Nanobody mutants against a Xanthomonas DUF6572 domain-containing protein

A tryptophan on a beta strand, together with a methionine and a glycine, marked out a hydrophobic patch at the binding site of the target, a DUF6572 domain-containing protein from Xanthomonas. All structures and outcomes here were computed by a model, not measured in an assay.

Target sequence, possibly one domain of the protein: MVEEFDVIDAAGLSPDGRVGLMMFEHRDWSNPAQQLQDLHKKCQAYLSYAMDGEMARDNPQYAGRSVWIRLVAQVLPPSHVIPYLAQLKAALAKHQLEFQLAHYDPANESTGVNSLLVI

Starting nanobody: EVQLVESGGGLVQPGGSLRLSCAASGRTFSSYSSGWYRQAPGKGRELVAGINGSGTATGYADSVKGRFTISRDNAKNTLYLQMNSLRPEDTAVYYCAFFVVSDVVVVRGPFAYWGQGTLVTVSS

Residues were numbered sequentially along each chain, not by an antibody scheme. The starting binder relied mainly on CDR3. Its V104 lay against the patch, touching target W68, M22, G12, L13 and S14, and its D103 formed a salt bridge with target R70. Backbone hydrogen bonds joined binder V105 to target L13, and binder V107 and R108 to target A11. Binder F111 rested on target M1 and F24, while R27 and Y32 of CDR1 hydrogen-bonded to target Y104. Each mutant was built on the current lead, initially this design, and its mutations were carried forward only if it improved on that lead.

1. With R108L and Y113R in CDR3, predicted binding was reduced. Binder R108 had held target A11 through its backbone, and binder Y113 had only grazed target Y104. The mutant could not be placed reliably on the target. Since leucine can make the same backbone bond, the old contacts did not explain the loss.

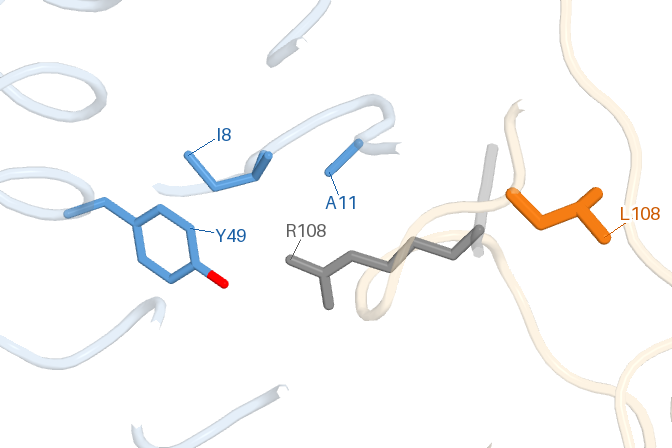
R108L is shown near target I8, A11 and Y49, with the old side chain gray, the new one orange and target residues blue. Each close-up shows one of several predicted models, with close polar atoms joined by dashes; a bond that most other predictions lack is treated as absent in the text.

2. S102D and F111E, both in CDR3, were predicted to be severely damaging. Binder S102 had touched target N114, and F111 had covered target M1 and F24. No dependable complex emerged. Placing a carboxylate against two hydrophobic side chains was a plausible cause, although its effect could not be separated from that of S102D.

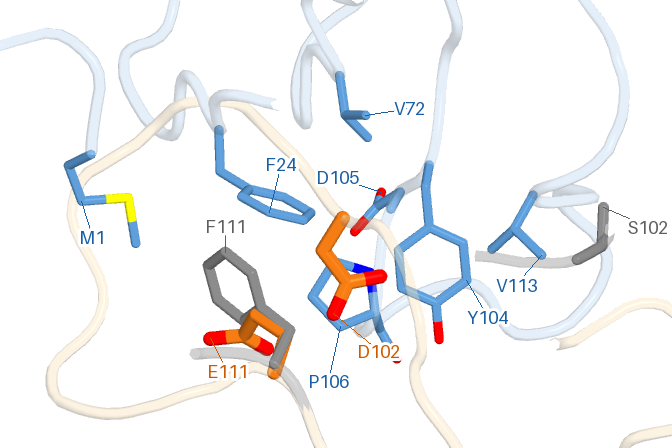
F111E and S102D are overlaid on the earlier design's pose, near target M1, F24, Y104 and V113.

3. Predicted affinity fell sharply with S102P and V106H in CDR3. Binder S102 had sat against target N114, while V106 had brushed target A11 and G12. The new contacts were uncertain. Proline may have strained the loop, or histidine may have disturbed the stretch that paired with the target strand.

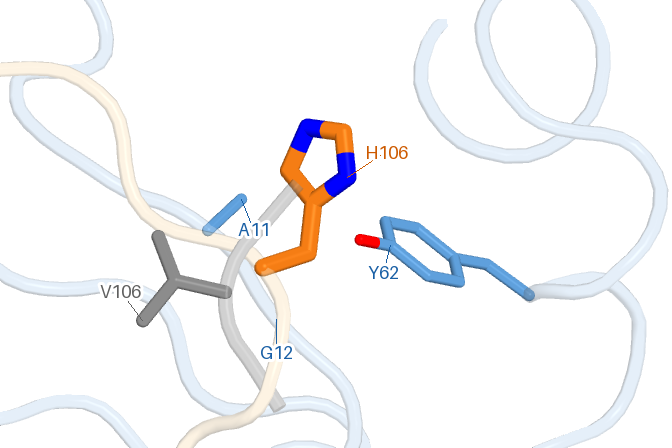
V106H is shown beside target A11, G12 and Y62.

4. The CDR1 mutant carrying S31R and Y32F was predicted to bind more weakly. Binder S31 had scarcely reached target V113, but Y32 had hydrogen-bonded to target Y104. Phenylalanine lacks the tyrosine hydroxyl, so losing that bond was a reasonable explanation, though there was no reliable structure to check and R31 may also have contributed.

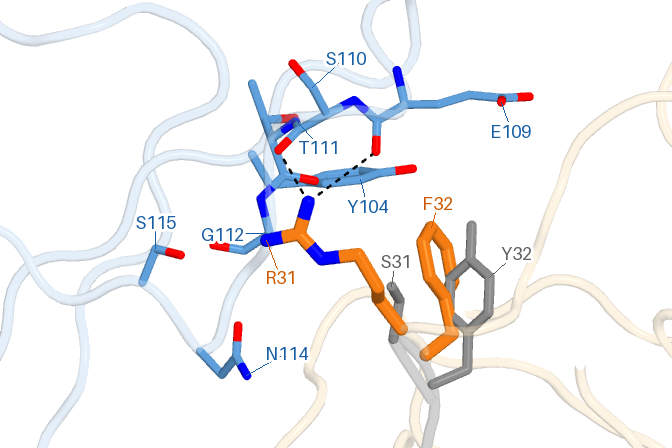
S31R and Y32F are shown with target Y104, E109, N114 and their neighbors.

5. V100P and S102E in CDR3 were predicted to be tolerated, with binding about unchanged. Binder V100 had touched target Y104, and proline reached F24 as well. Binder E102 kept the serine's contact with target N114, added a hydrogen bond to it and touched V113. Elsewhere, binder R108 met target I8. These extra contacts brought no net benefit, and the starting design remained the current lead.

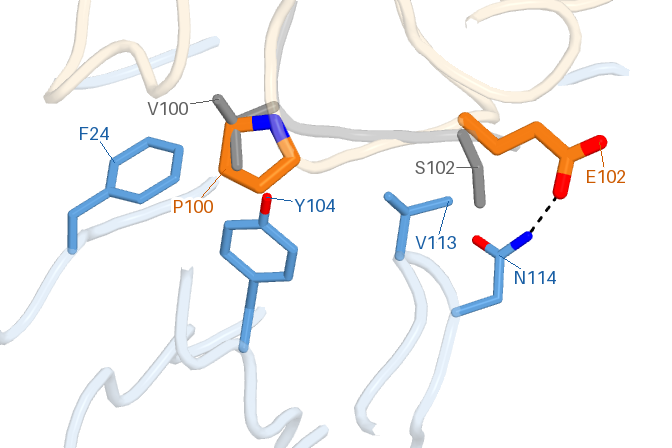
V100P and S102E are shown with target F24, Y104, V113 and N114.

6. Combining Y32F in CDR1 with V105F in CDR3 made the nanobody less likely to bind, by the model. Binder Y32 had bonded to target Y104, and the V105 backbone to that of target L13. The mutant's placement was unresolved. A second setback involving Y32F pointed toward a useful hydroxyl, but neither mutant isolated it.

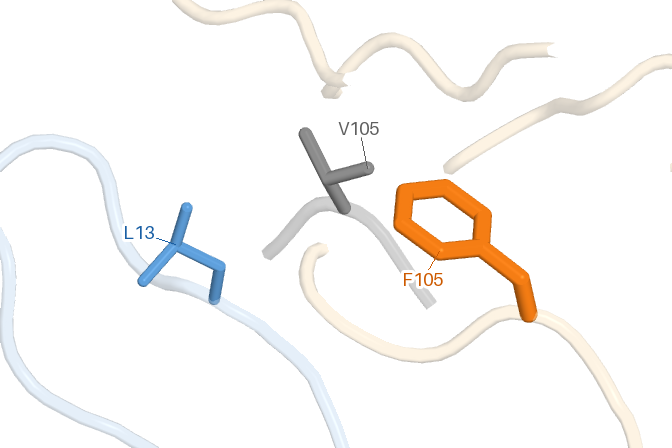
V105F is superimposed on the earlier design's pose beside target L13.

7. R27L in CDR1 and G109V in CDR3 greatly reduced predicted binding. Binder R27 had hydrogen-bonded to target Y104 and lain against target E109, while binder G109 had skimmed target D9 and A10. The model settled on no clear arrangement. Leucine offered neither the arginine's hydrogen bonding nor its charge, and valine may have restricted a backbone that benefited from glycine's freedom.

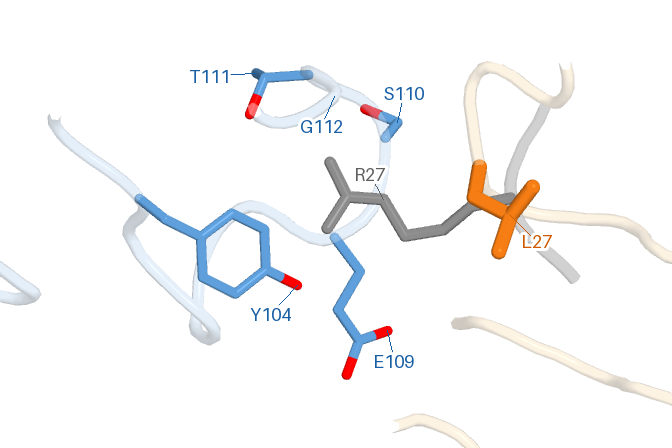
R27L is shown with target Y104 and the stretch from E109 to G112.

8. The CDR3 pair S102Q and G109L was predicted to be highly damaging. Binder S102 had contacted target N114, and G109 had lain at the edge of target D9 and A10. Their replacements could not be located with confidence. Loss of the glycine was again a suspect, but the glutamine could equally have been responsible.

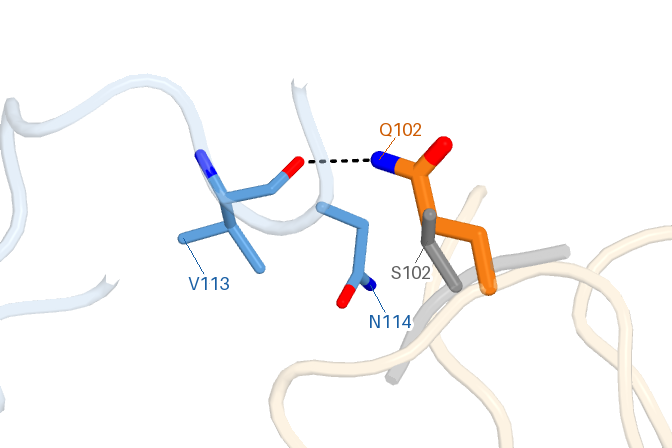
S102Q is shown next to target V113 and N114.

9. With V104L and F111Y in CDR3, predicted affinity rose. Binder L104 touched the same target residues as valine had (G12, L13, S14, M22 and W68), perhaps filling the patch more fully. Binder Y111 kept target M1 and F24, reached D9, and hydrogen-bonded to E4 and the M1 backbone. Binder V105 and V106 gained contact with target L13, and V106 made a backbone hydrogen bond to target Y62, although V107 lost its bond to target A11. Both mutations entered the current lead.

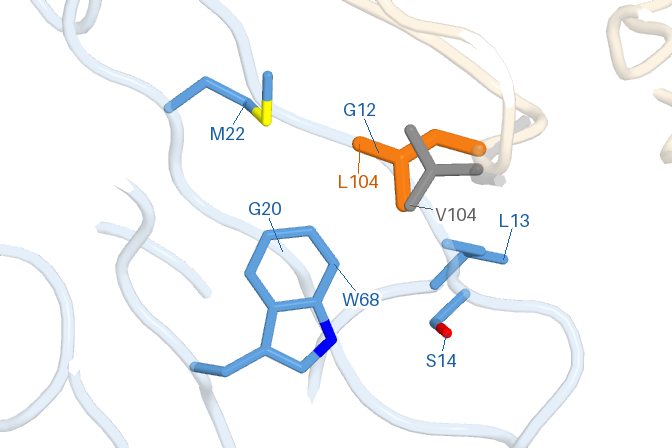
V104L is shown among target G12, L13, S14, M22 and W68.

10. The CDR3 reversion Y111F was predicted to bind far more weakly. Whereas tyrosine had engaged target M1, E4, D9 and F24, phenylalanine held no consistent contact. The binder shifted, its P110 meeting target F24 as V100 left it, and its Y60 lost a bond to target Q61. Only a hydroxyl had been removed, which suggested that this group helped position the loop and that L104 alone did not account for the preceding gain.

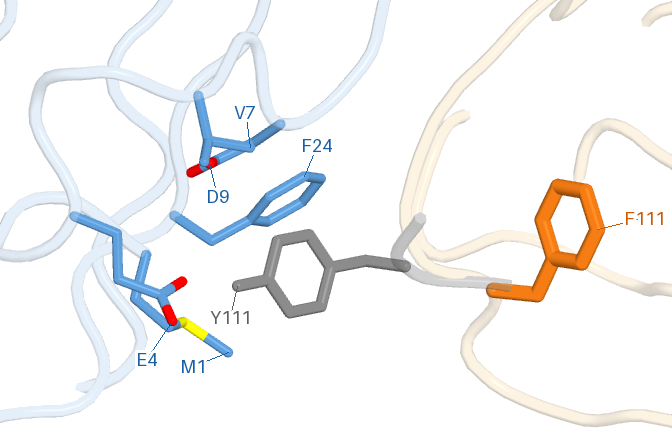
Y111F is shown with target M1, E4, V7, D9 and F24.

11. A57L in CDR2 and V107F in CDR3 were predicted to be advantageous. Binder A57 had hardly reached target P15, whereas leucine lay against both P15 and L13. Binder V107 had only brushed target A11 and G12, but phenylalanine nestled against these and V19, N59 and Y62, and the backbone bond to A11 returned. Binder R108 also gained target I8 and a salt bridge with D58, while V105 and V106 gave up their packing against target L13. Fuller coverage of hydrophobic surface probably helped, and the pair was carried forward.

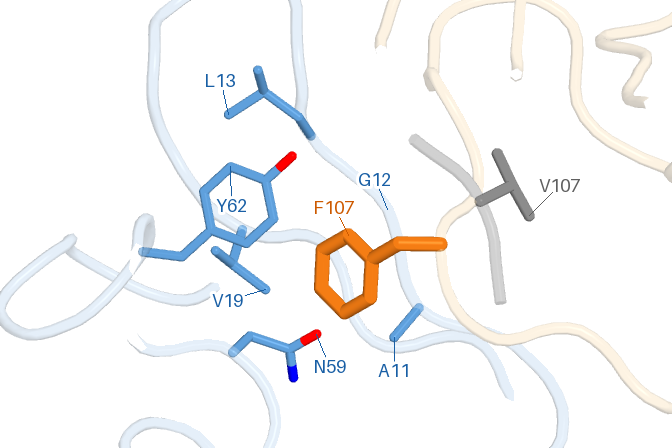
V107F is shown among target A11, G12, L13, V19, N59 and Y62.

12. The mutant with R108W and P110N in CDR3 was predicted to bind more tightly. Tryptophan gave up the arginine's salt bridge with target D58, but kept the I8 contact and the backbone bond to A11 while adding packing against A11 and Y49. Binder P110 had simply rested on target D9, and asparagine, which has the backbone NH that proline lacks, formed a backbone hydrogen bond with it. Binder S102 also bonded to the backbone of target V113. Aromatic packing, longer strand pairing or both could have explained the gain. This became the current lead.

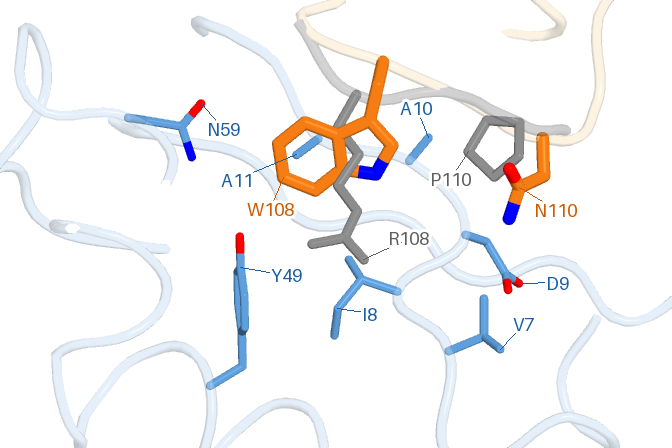
R108W and P110N are shown with target I8, D9, A11, Y49 and N59.

13. S102F alone, in CDR3, caused a steep fall in predicted affinity. The serine had touched target V113 and hydrogen-bonded to its backbone, and the mutant gave no trustworthy complex. A rigid, nonpolar ring probably suited this spot poorly. Length alone seemed an insufficient reason, since the flexible, polar glutamate had been accommodated in mutant 5.

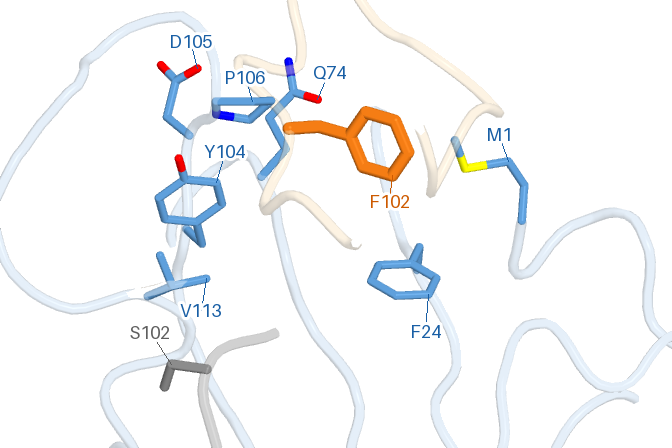
S102F is overlaid on the earlier design's pose, near target F24, Y104, P106 and V113.

14. With V100P alone in CDR3, predicted binding was improved. Valine and proline both contacted target F24 and Y104, so local contacts did not explain the difference, but binder D103 gained a hydrogen bond to target N114. Proline may have steadied the start of the loop in a useful shape. The result hinted that S102E had offset a benefit in mutant 5, although the backgrounds differed. P100 joined the current lead.

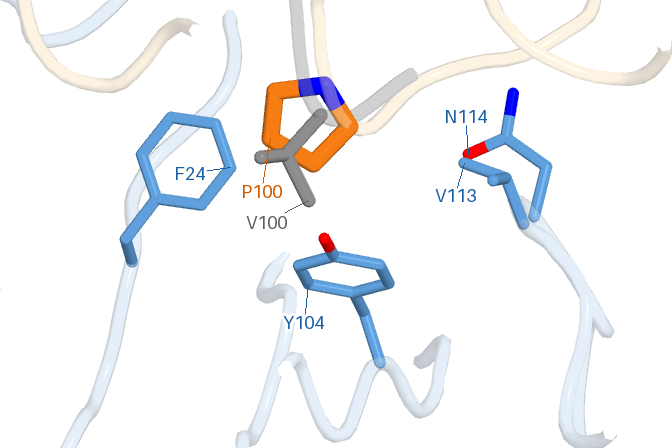
V100P is shown with target F24, Y104, V113 and N114.

15. Y111R in CDR3 left the nanobody much less likely to bind, by the model. The tyrosine had lain against target M1 and F24, and no convincing binding arrangement was found with arginine. Together with the glutamate in mutant 2, this suggested that the surface favored an aromatic ring over a charge of either sign.

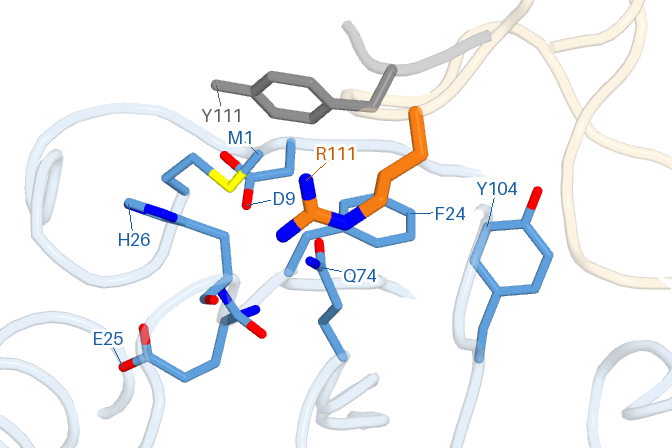
Y111R is superimposed on the earlier design's pose, near target M1, D9, F24 and E25.

16. S31Q in CDR1 and G109F in CDR3 were predicted to be damaging. Both original residues had made only glancing contact. Binder Q31 now met target V113 and bonded to its backbone, while F109 leaned on target A10. However, binder D103 lost its bond to target N114, L104 lost target L13, and W108 traded packing on target A11 for A10 and a bond to I8. The local gains may have come at the expense of better contacts nearby.

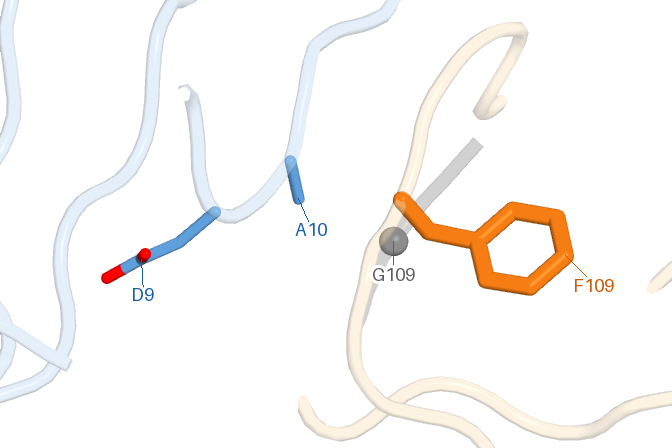
G109F is shown beside target D9 and A10.

17. Predicted binding was strongly reduced by G26E in CDR1 with L104F in CDR3. Binder G26 had been just within reach of target E109, so glutamate brought two negative charges together. Binder F104 kept target G12, M22 and W68 but exchanged L13 and S14 for G20 and R70. Binder R27 lost its hold on target P106 and E109, and D103 its bond to target N114. Charge repulsion and an oversized ring were both plausible causes.

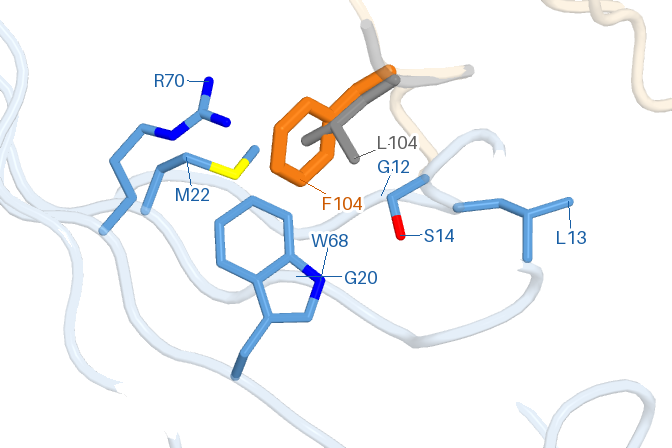
L104F is shown among target G12, L13, S14, G20, M22, W68 and R70.

18. The CDR3 mutant with S102E and Y111F was predicted to bind more weakly. Glutamate touched target V113 as serine had, and phenylalanine kept the tyrosine's contacts with target M1 and F24, so the direct contacts offered little explanation. Elsewhere, binder V101 and D103 lost target N114, and W108 left target Y49 for I8 and A10. These indirect changes may have mattered, but could not be assigned to either mutation.

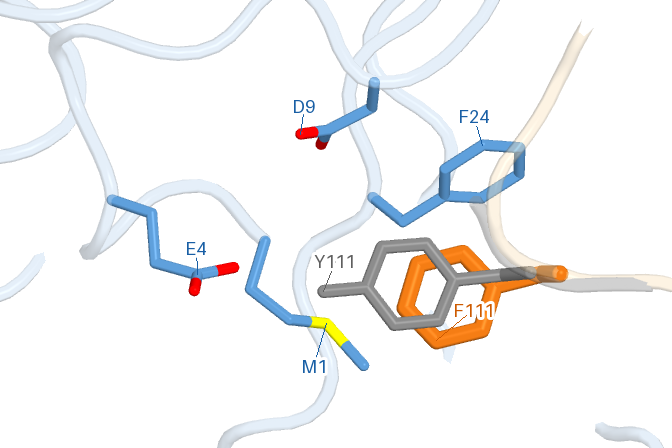
Y111F is shown beside target M1, E4, D9 and F24.

The best design overall was mutant 14, carrying A57L, V100P, V104L, V107F, R108W, P110N and F111Y. It was predicted to bind far more tightly than the starting nanobody, and its interface was modelled with confidence.

Final nanobody: EVQLVESGGGLVQPGGSLRLSCAASGRTFSSYSSGWYRQAPGKGRELVAGINGSGTLTGYADSVKGRFTISRDNAKNTLYLQMNSLRPEDTAVYYCAFFPVSDLVVFWGNYAYWGQGTLVTVSS

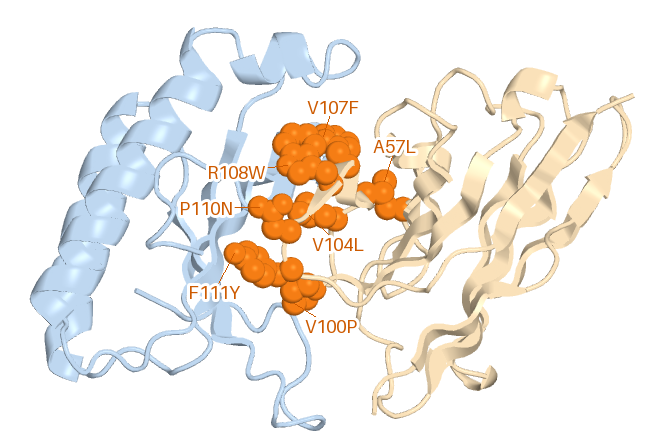
The whole final complex is shown with the target pale blue, the binder pale orange and the side chains that differ from the start as orange spheres.

The predictions favored a CDR3 that paired with the target's strand, with backbone bonds from binder V105 to target L13, F107 and W108 to A11, and N110 to D9. Around this pairing they favored hydrophobic side chains: leucine at binder position 104 on the target's W68 and M22 patch, phenylalanine at 107 toward V19 and Y62, tryptophan at 108 toward Y49, and leucine at 57 on P15. These arrived in double mutants, so their individual shares remained uncertain. Single mutations supported proline at binder position 100, against target F24 and Y104, and tyrosine at 111, against M1 and F24.

The favored design also kept polar residues around that core, with binder D103 meeting target R70 and N114, a small serine at 102 beside target V113, Y32 bonding to target Y104, and R27 lying by target P106 and E109. The predictions argued most clearly against a charge or a missing hydroxyl at binder position 111 and a bulky ring at 102. Less directly, they argued against phenylalanine at binder positions 32 and 104, an acidic residue near target E109, and replacing binder G109.